Reshaping a nanobody against an electron transfer flavoprotein subunit

The target was an electron transfer flavoprotein subunit alpha/FixB family protein from Betaproteobacteria, possibly a single domain of it: MKHILVIAKHNQAEALRVAAGLTLLNDAVRVIVPGPLAQTPAVTEQTEVLDFAEVPCEELADAPAPAAVIATAILESQVLYVI

The starting binder was a 126-residue nanobody: QVQLQESGGGLVAAGGSLRLSCAASGNVSSIRLMGWYRQAPGKERELVASISSGGSTIYADSVKGRFTISRDNAKNTVYLAMASLKPEDTAVYYCAAHATVPRGGSRRWFRLEGYWGQGTQVTVSS

Here is the predicted structure of the unmutated complex.
């Protein structure tokens, strides 16, 4: 079992879809969304998939000094996707 | 909500040592990351060191080998041990915490909110 971090930086809908697919491999997946979570149908659909898959997801839009949060998450993971 | 109280600042000679403390209260179980930031006059606030709930630590390059962050979980208190202090370490030091807040009705989606202490002055004289 690997600890996988997905950072939804550039394309939230695609990043979340990839994260959901990675859960099929019996790995521990977590998601960080640095910016505000978009309210589009494509993103909303994927957030519901990840909620059912019990994937921890953290939005950092209002977090001060988000670089420290991201760096810590990277240190605690073994595989990193930035999408 | 989380409240943070710093202590331990003061005036110290170059080459000296100082230990800062930050006690957290309130919804302490929601805290995912605590850390120390500093702001010198005319500069932006910068990360000094952080420690996660799992014990992972990060240090700014300028303080590596001189500063140590640690945590006492029983007291919900984070410490910054500062050694080999230099005049350029002079700043107001702020304790910070990042805590989870549930997003909407989801049990898996969180926003991270930030909380700051009042700040404690550290002055290093040459």
């Amino acid at each position: 079992m690997k600890h996988i971090l997905v950072i939804a930086k550039h394309n939230q809908a695609e990043a979340l879809r990839v994260a959901a697919g990675l859960t099929l491999l019996n790995d521990a997946v977590r998601v960080i969304v640095p910016g505000p979570l978009a309210q589009t149908p494509a993103v909303t659909e994927q957030t519901e998939v990840l909620d059912f898959a019990e994937v921890p997801c953290e939005e950092l839009a209002d977090a001060p000094a988000p670089a420290a949060v991201i760096a810590t998450a990277i240190l605690e993971s073994q595989v990193l996707y930035v999408i | 909500q989380v409240q943070l109280q710093e202590s331990g600042g003061g005036l110290v000679a170059a080459g000296g040592s100082l230990r800062l403390s930050c006690a957290a209260s309130g919804n302490v179980s929601s805290i995912r990351l605590m850390g120390w930031y500093r702001q010198a006059p005319g500069k932006e606030r910068e990360l000094v060191a952080s420690i996660s709930s799992g014990g992972s630590t990060i240090y700014a390059d300028s303080v590596k080998g001189r500063f140590t962050i640690s945590r006492d979980n029983a007291k919900n208190t984070v410490y910054l041990a500062m050694a080999s202090l230099k005049p350029e370490d002079t700043a107001v030091y702020y304790c910070a915490a990042h805590a989870t807040v549930p997003r909407g009705g989801s049990r898996r989606w969180f926003r991270l909110e930030g909380y700051w202490g009042q700040g404690t002055q550290v002055t290093v004289s040459s």

Numbering runs sequentially along each chain, without an antibody scheme. The site centred on a target strand, Cys57 to Glu59, and a helix spanning Ala68 to Glu76. The nanobody's CDR3 loop ran along the strand, while CDR1 and CDR2 met the helix. All structures and binding effects here were computed, not measured. Each design made one substitution in the best design so far, called the reference.

The first design put leucine in place of CDR2's Ser50, which only grazed target Thr72. Predicted affinity fell sharply. No reliable binding pose emerged, perhaps because there was too little room for leucine against the helix.

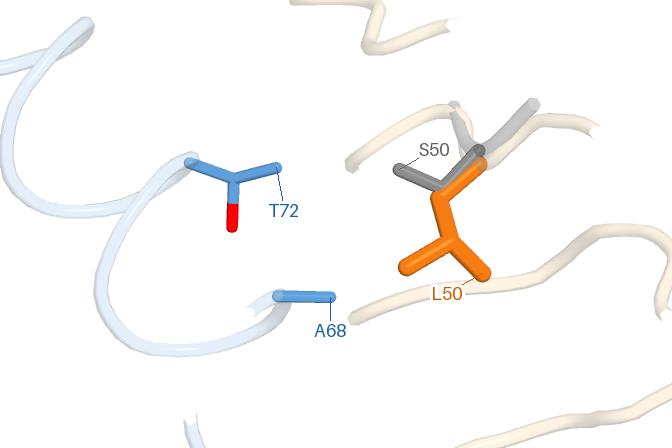
Leucine in place of Ser50 near target Ala68 and Thr72, with the old side chain gray, the new one orange and target residues blue. These views use one predicted model apiece and draw its polar contacts as dashes; only those that persist from model to model count as bonds in the text.

Next came glutamine in place of Thr57, a CDR2 residue in faint contact with target Leu75. Predicted affinity held about level. Glutamine made the same marginal contact, suggesting that this side chain mattered little to the interface.

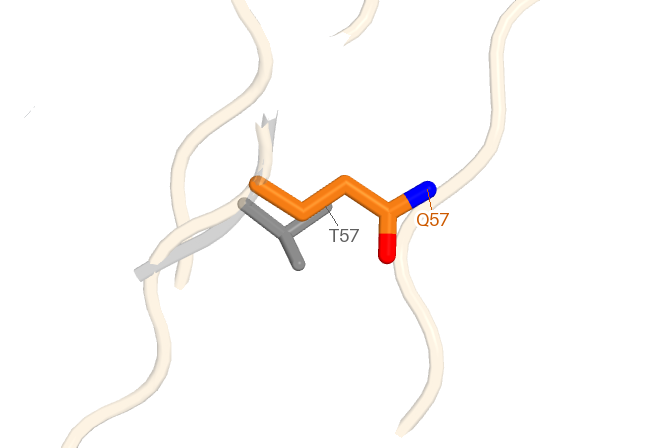
Glutamine in place of Thr57, with no target residue near enough to show.

In CDR3, Arg103 lay against target Leu37 and formed a salt bridge with Glu59. With leucine in its place, predicted affinity fell. The complex could not be modelled with confidence, but leucine has no charge to offer a glutamate, a likely cause.

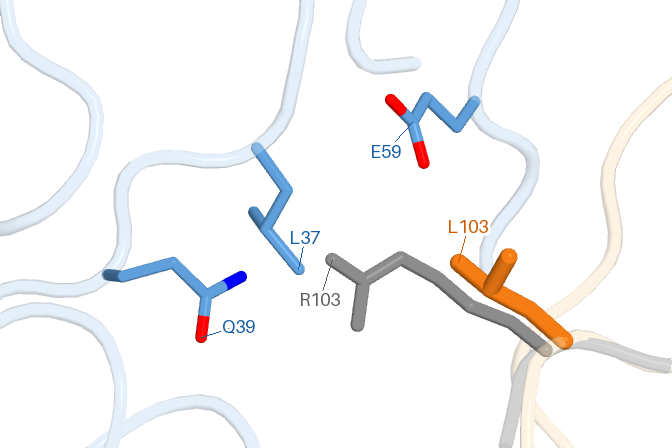
Leucine in place of Arg103, with target Leu37, Gln39 and Glu59.

Proline was tried in place of CDR3's Leu112, which nestled against target Leu60 and Val69 and shared a backbone hydrogen bond with Glu59. A steep fall in predicted affinity followed, and the pose was uncertain. Proline lacks a backbone NH and restricts the chain, so it may have disturbed both the strand pairing and the hydrophobic fit.

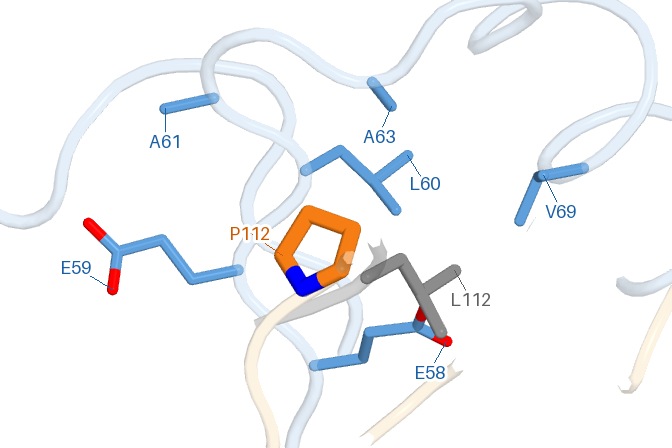
Proline in place of Leu112, with target residues including Glu59, Leu60 and Val69.

Another design put valine in place of Arg103, the binder's contact with target Leu37 and Glu59. Predicted affinity fell, with no dependable pose. Like leucine, valine is shorter than arginine and uncharged, so the position probably needed reach, positive charge or both.

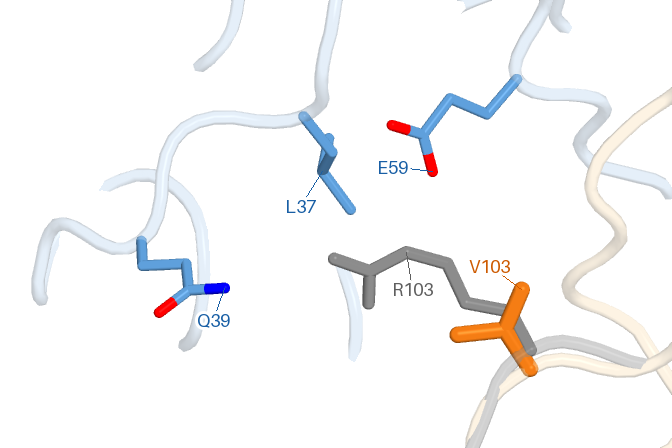
Valine in place of Arg103, with target Leu37, Gln39 and Glu59.

CDR3's Arg107 just brushed target Asp51. Lysine in its place left predicted affinity essentially unchanged. Lysine kept the charge and the faint contact, which may explain the tolerance, although binder His98 stopped leaning on target Pro64.

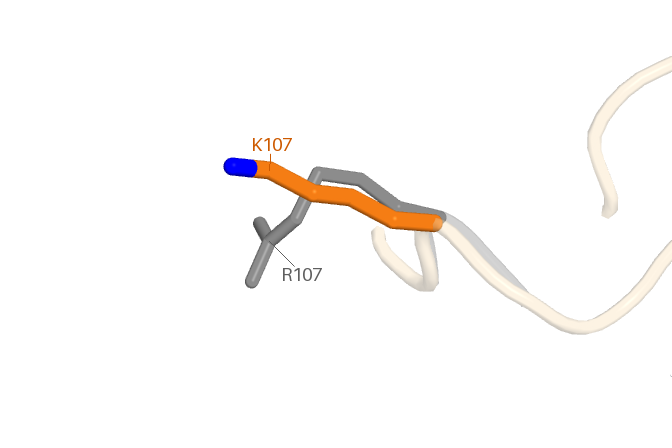
Lysine in place of Arg107, with no target residue within range to draw.

Lysine was also tried in place of Leu112, the binder residue beside target Glu59, Leu60 and Val69. Predicted affinity fell heavily, and no trustworthy pose was found. Unlike proline, lysine can make ordinary backbone hydrogen bonds, so the two results together suggested that leucine's nonpolar side chain itself mattered.

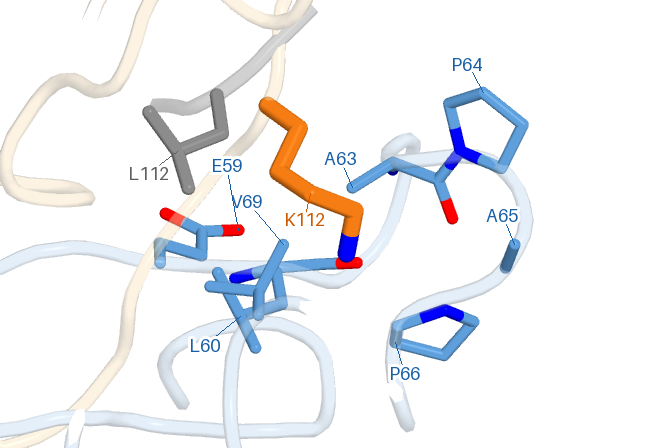
Lysine in place of Leu112, laid onto the reference's pose, with target residues including Glu59, Leu60 and Val69.

His98 in CDR3 touched target Pro64 and Val69 and hydrogen-bonded to the Pro64 backbone. With tryptophan in its place, predicted affinity hardly moved. The larger ring rested on target Ala65 and Val69, and its packing may have offset the lost hydrogen bond.

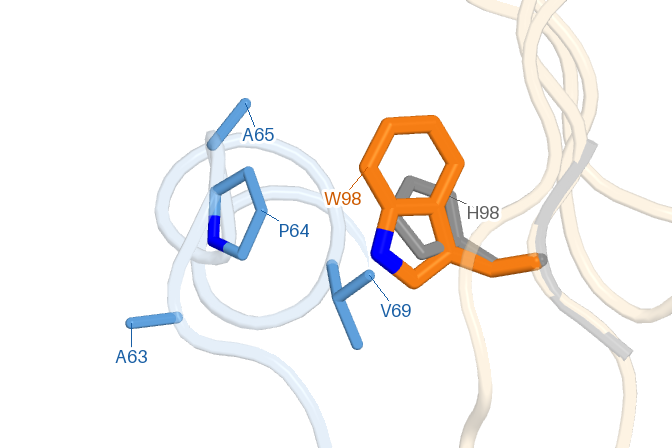
Tryptophan in place of His98, with target Ala63, Pro64, Ala65 and Val69.

Asparagine then went in place of CDR1's Arg32, which formed a salt bridge with target Glu58. The result was a fall in predicted affinity and an unsettled pose. A short, neutral amide cannot replace that charge pair, which probably helped position the nanobody.

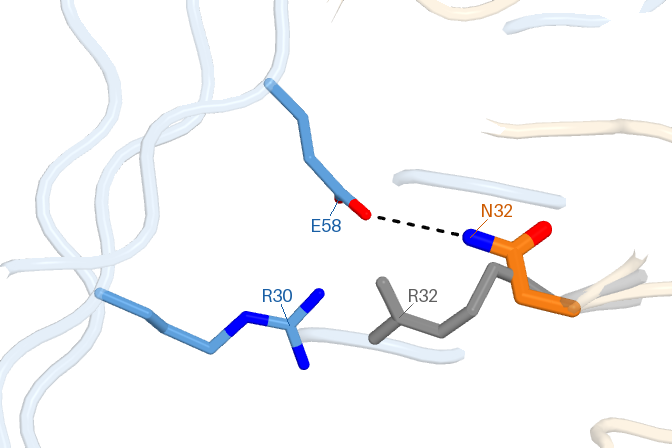
Asparagine in place of Arg32, with target Arg30 and Glu58.

Ser56 in CDR2 sat against target Glu76 and hydrogen-bonded to it. With threonine in its place, predicted affinity rose, and this design became the reference. Threonine kept the bond and also reached target Thr72 and Leu75, while binder His98 lost its packing against target Pro64. The added methyl group probably covered more of the helix without sacrificing the hydroxyl.

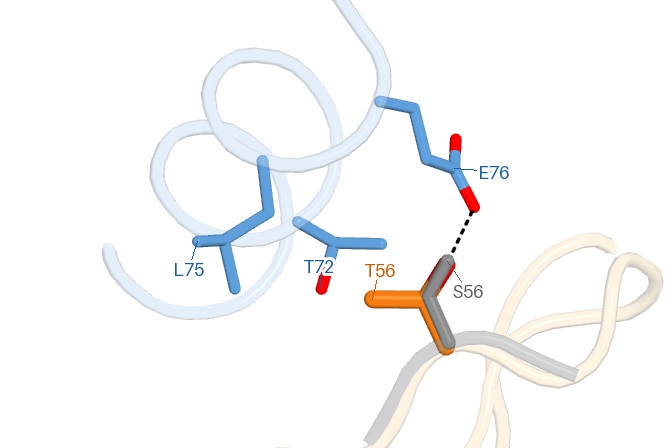
Threonine in place of Ser56, with target Thr72, Leu75 and Glu76.

On that background, leucine went in place of CDR3's Trp109, which contacted target Leu16, Val33, Leu37, Thr47 and Cys57. Predicted affinity rose, and the substitution was carried forward. Leucine retained only target Leu37 and Cys57, so its own contacts did not explain the gain. The loop may have settled more comfortably around a smaller residue: binder Arg107 gained a salt bridge with target Asp51 and Arg108 reached Val55, though binder Ser106 lost its bond to Asp51 and Leu112 its contact with Glu58.

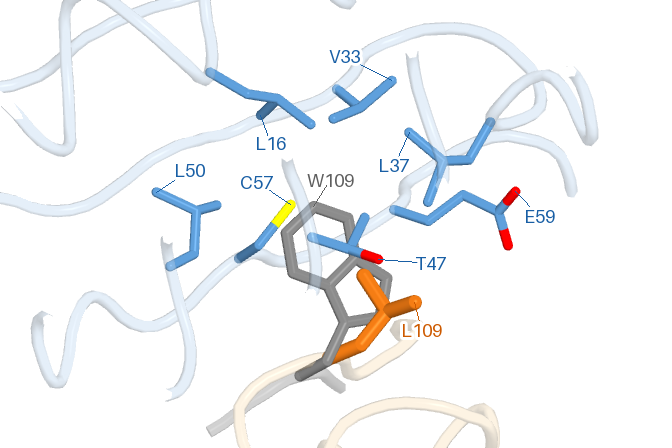
Leucine in place of Trp109, with target residues including Leu16, Val33, Leu37, Thr47 and Cys57.

Neighbouring Arg108 now lay along target Asp51, Glu54 and Val55, its backbone bonded to that of Cys57. Tyrosine in its place brought a rise in predicted affinity and became part of the reference. It kept the target's Asp51, Glu54 and Cys57, traded Val55 for Pro56, and added a hydrogen bond from its backbone to Asp51. Binder Arg107 exchanged its salt bridge for a similar bond, and Phe110 met target Glu58. Aromatic rings pack well against proline, which may have helped.

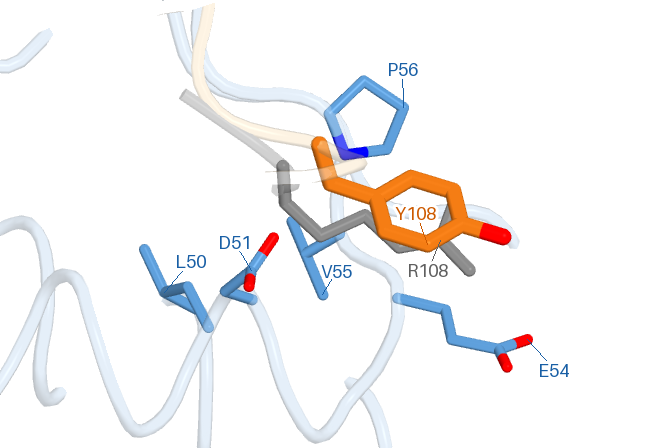
Tyrosine in place of Arg108, with target residues including Asp51, Glu54, Val55 and Pro56.

CDR1's Leu33 fitted against Ala68, Val69 and Thr72 on the target helix. With tryptophan in its place, predicted affinity fell a long way. Only the Ala68 contact survived, and binder His98 lost its bond to the target's Pro64 backbone. The rigid ring was probably too bulky to follow this surface.

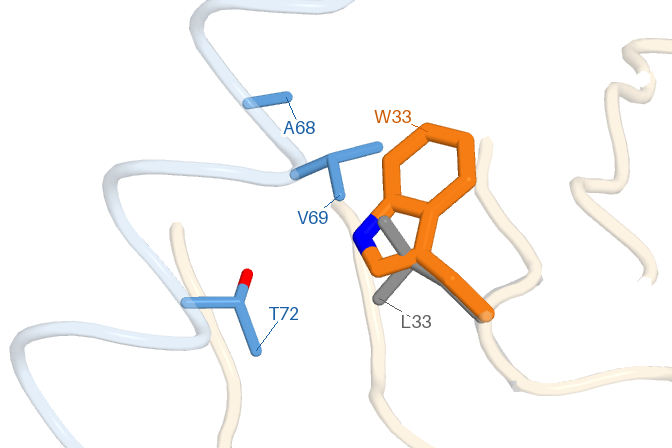
Tryptophan in place of Leu33, with target Ala68, Val69 and Thr72.

Glycine was tried in place of binder Tyr108, which covered target Asp51, Glu54 and Pro56. The fall in predicted affinity was large. Backbone bonds to target Asp51 and Cys57 remained, but the side-chain packing vanished, binder Phe110 left target Glu58, and binder His98 shifted toward target Ala63 and Ala65. Those backbone bonds apparently could not compensate for the ring.

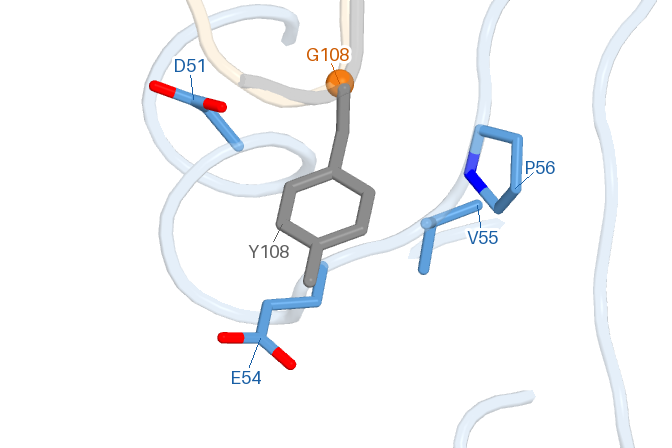
Glycine in place of Tyr108, with target Asp51, Glu54, Val55 and Pro56.

Asparagine in place of the same Tyr108, with its contacts to target Asp51, Glu54 and Pro56, also made predicted affinity fall steeply. It kept the backbone bonds, touched target Val55 instead of Pro56 and bonded further to Asp51, as did binder Ser106. A broad surface reaching Pro56 seemed to matter more than extra hydrogen bonds.

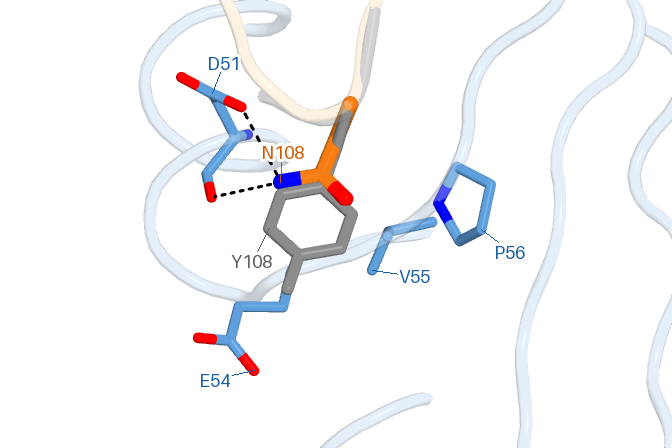
Asparagine in place of Tyr108, with target Asp51, Glu54, Val55 and Pro56.

Back in CDR2, tyrosine went in place of Ser50, which skimmed target Thr72. Predicted affinity fell far below that of the reference. The ring did contact target Ala65 and Ala68 but, like leucine earlier, probably crowded a narrow space.

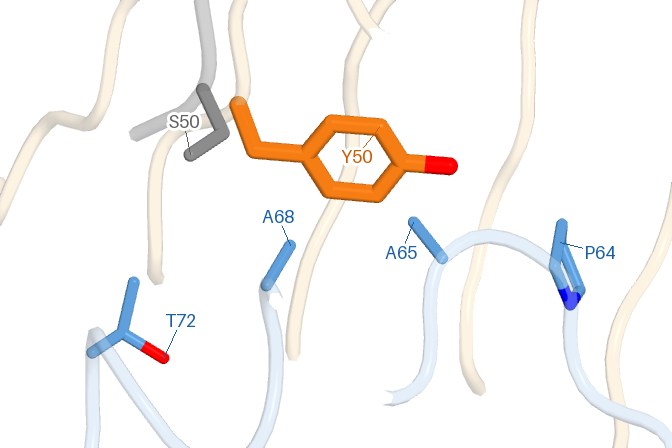
Tyrosine in place of Ser50, with target Pro64, Ala65, Ala68 and Thr72.

With glycine in place of Ser50, still at the edge of target Thr72, predicted affinity fell, though less severely. Glycine made no stable target contact. Binder Leu33 lost target Thr72, and binder Ile58 moved from target Ala71 and Leu75 toward Ala68, although binder Ser106 regained its bond to target Asp51. Serine may therefore have supported its neighbours while taking up little room.

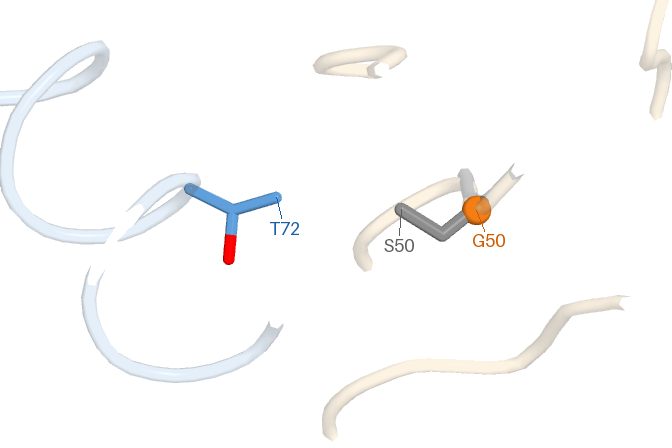
Glycine in place of Ser50, with target Thr72.

The best design overall carried threonine in place of Ser56, leucine in place of Trp109 and tyrosine in place of Arg108. Its interface was modelled with confidence, and its predicted affinity was far above the starting nanobody's: QVQLQESGGGLVAAGGSLRLSCAASGNVSSIRLMGWYRQAPGKERELVASISSGGTTIYADSVKGRFTISRDNAKNTVYLAMASLKPEDTAVYYCAAHATVPRGGSRYLFRLEGYWGQGTQVTVSS

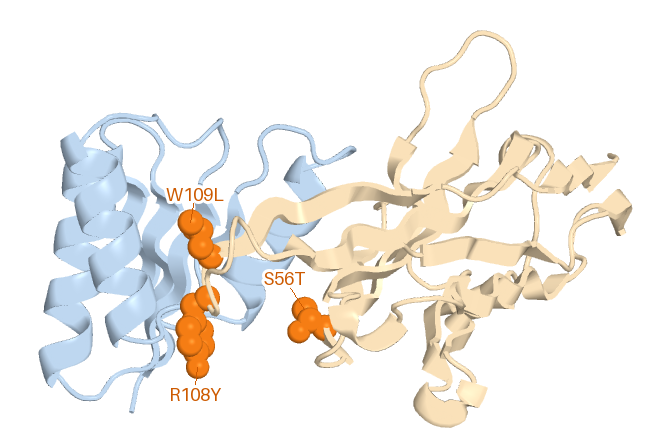
The final complex, with the target pale blue, the binder pale orange and the substituted side chains as orange spheres.

Along the target strand, the predictions favored a CDR3 that paired its backbone with Cys57 and Glu59, flanked by binder Arg32 and Arg103 to meet target Glu58 and Glu59. They preferred an aromatic ring at binder position 108 over target Pro56, leucine rather than tryptophan at 109 beside target Leu37, and leucine at 112 against target Leu60 and Val69. Along the helix, they favored compact binder side chains: leucine at 33, serine at 50, and threonine at 56 to combine packing with a hydrogen bond to target Glu76.

Binder positions 57, 98 and 107 tolerated the substitutions tried. The predictions argued against added bulk at 33 or 50, glycine at 50, small residues at 108, proline or lysine at 112, and neutral replacements for the arginines at 32 and 103.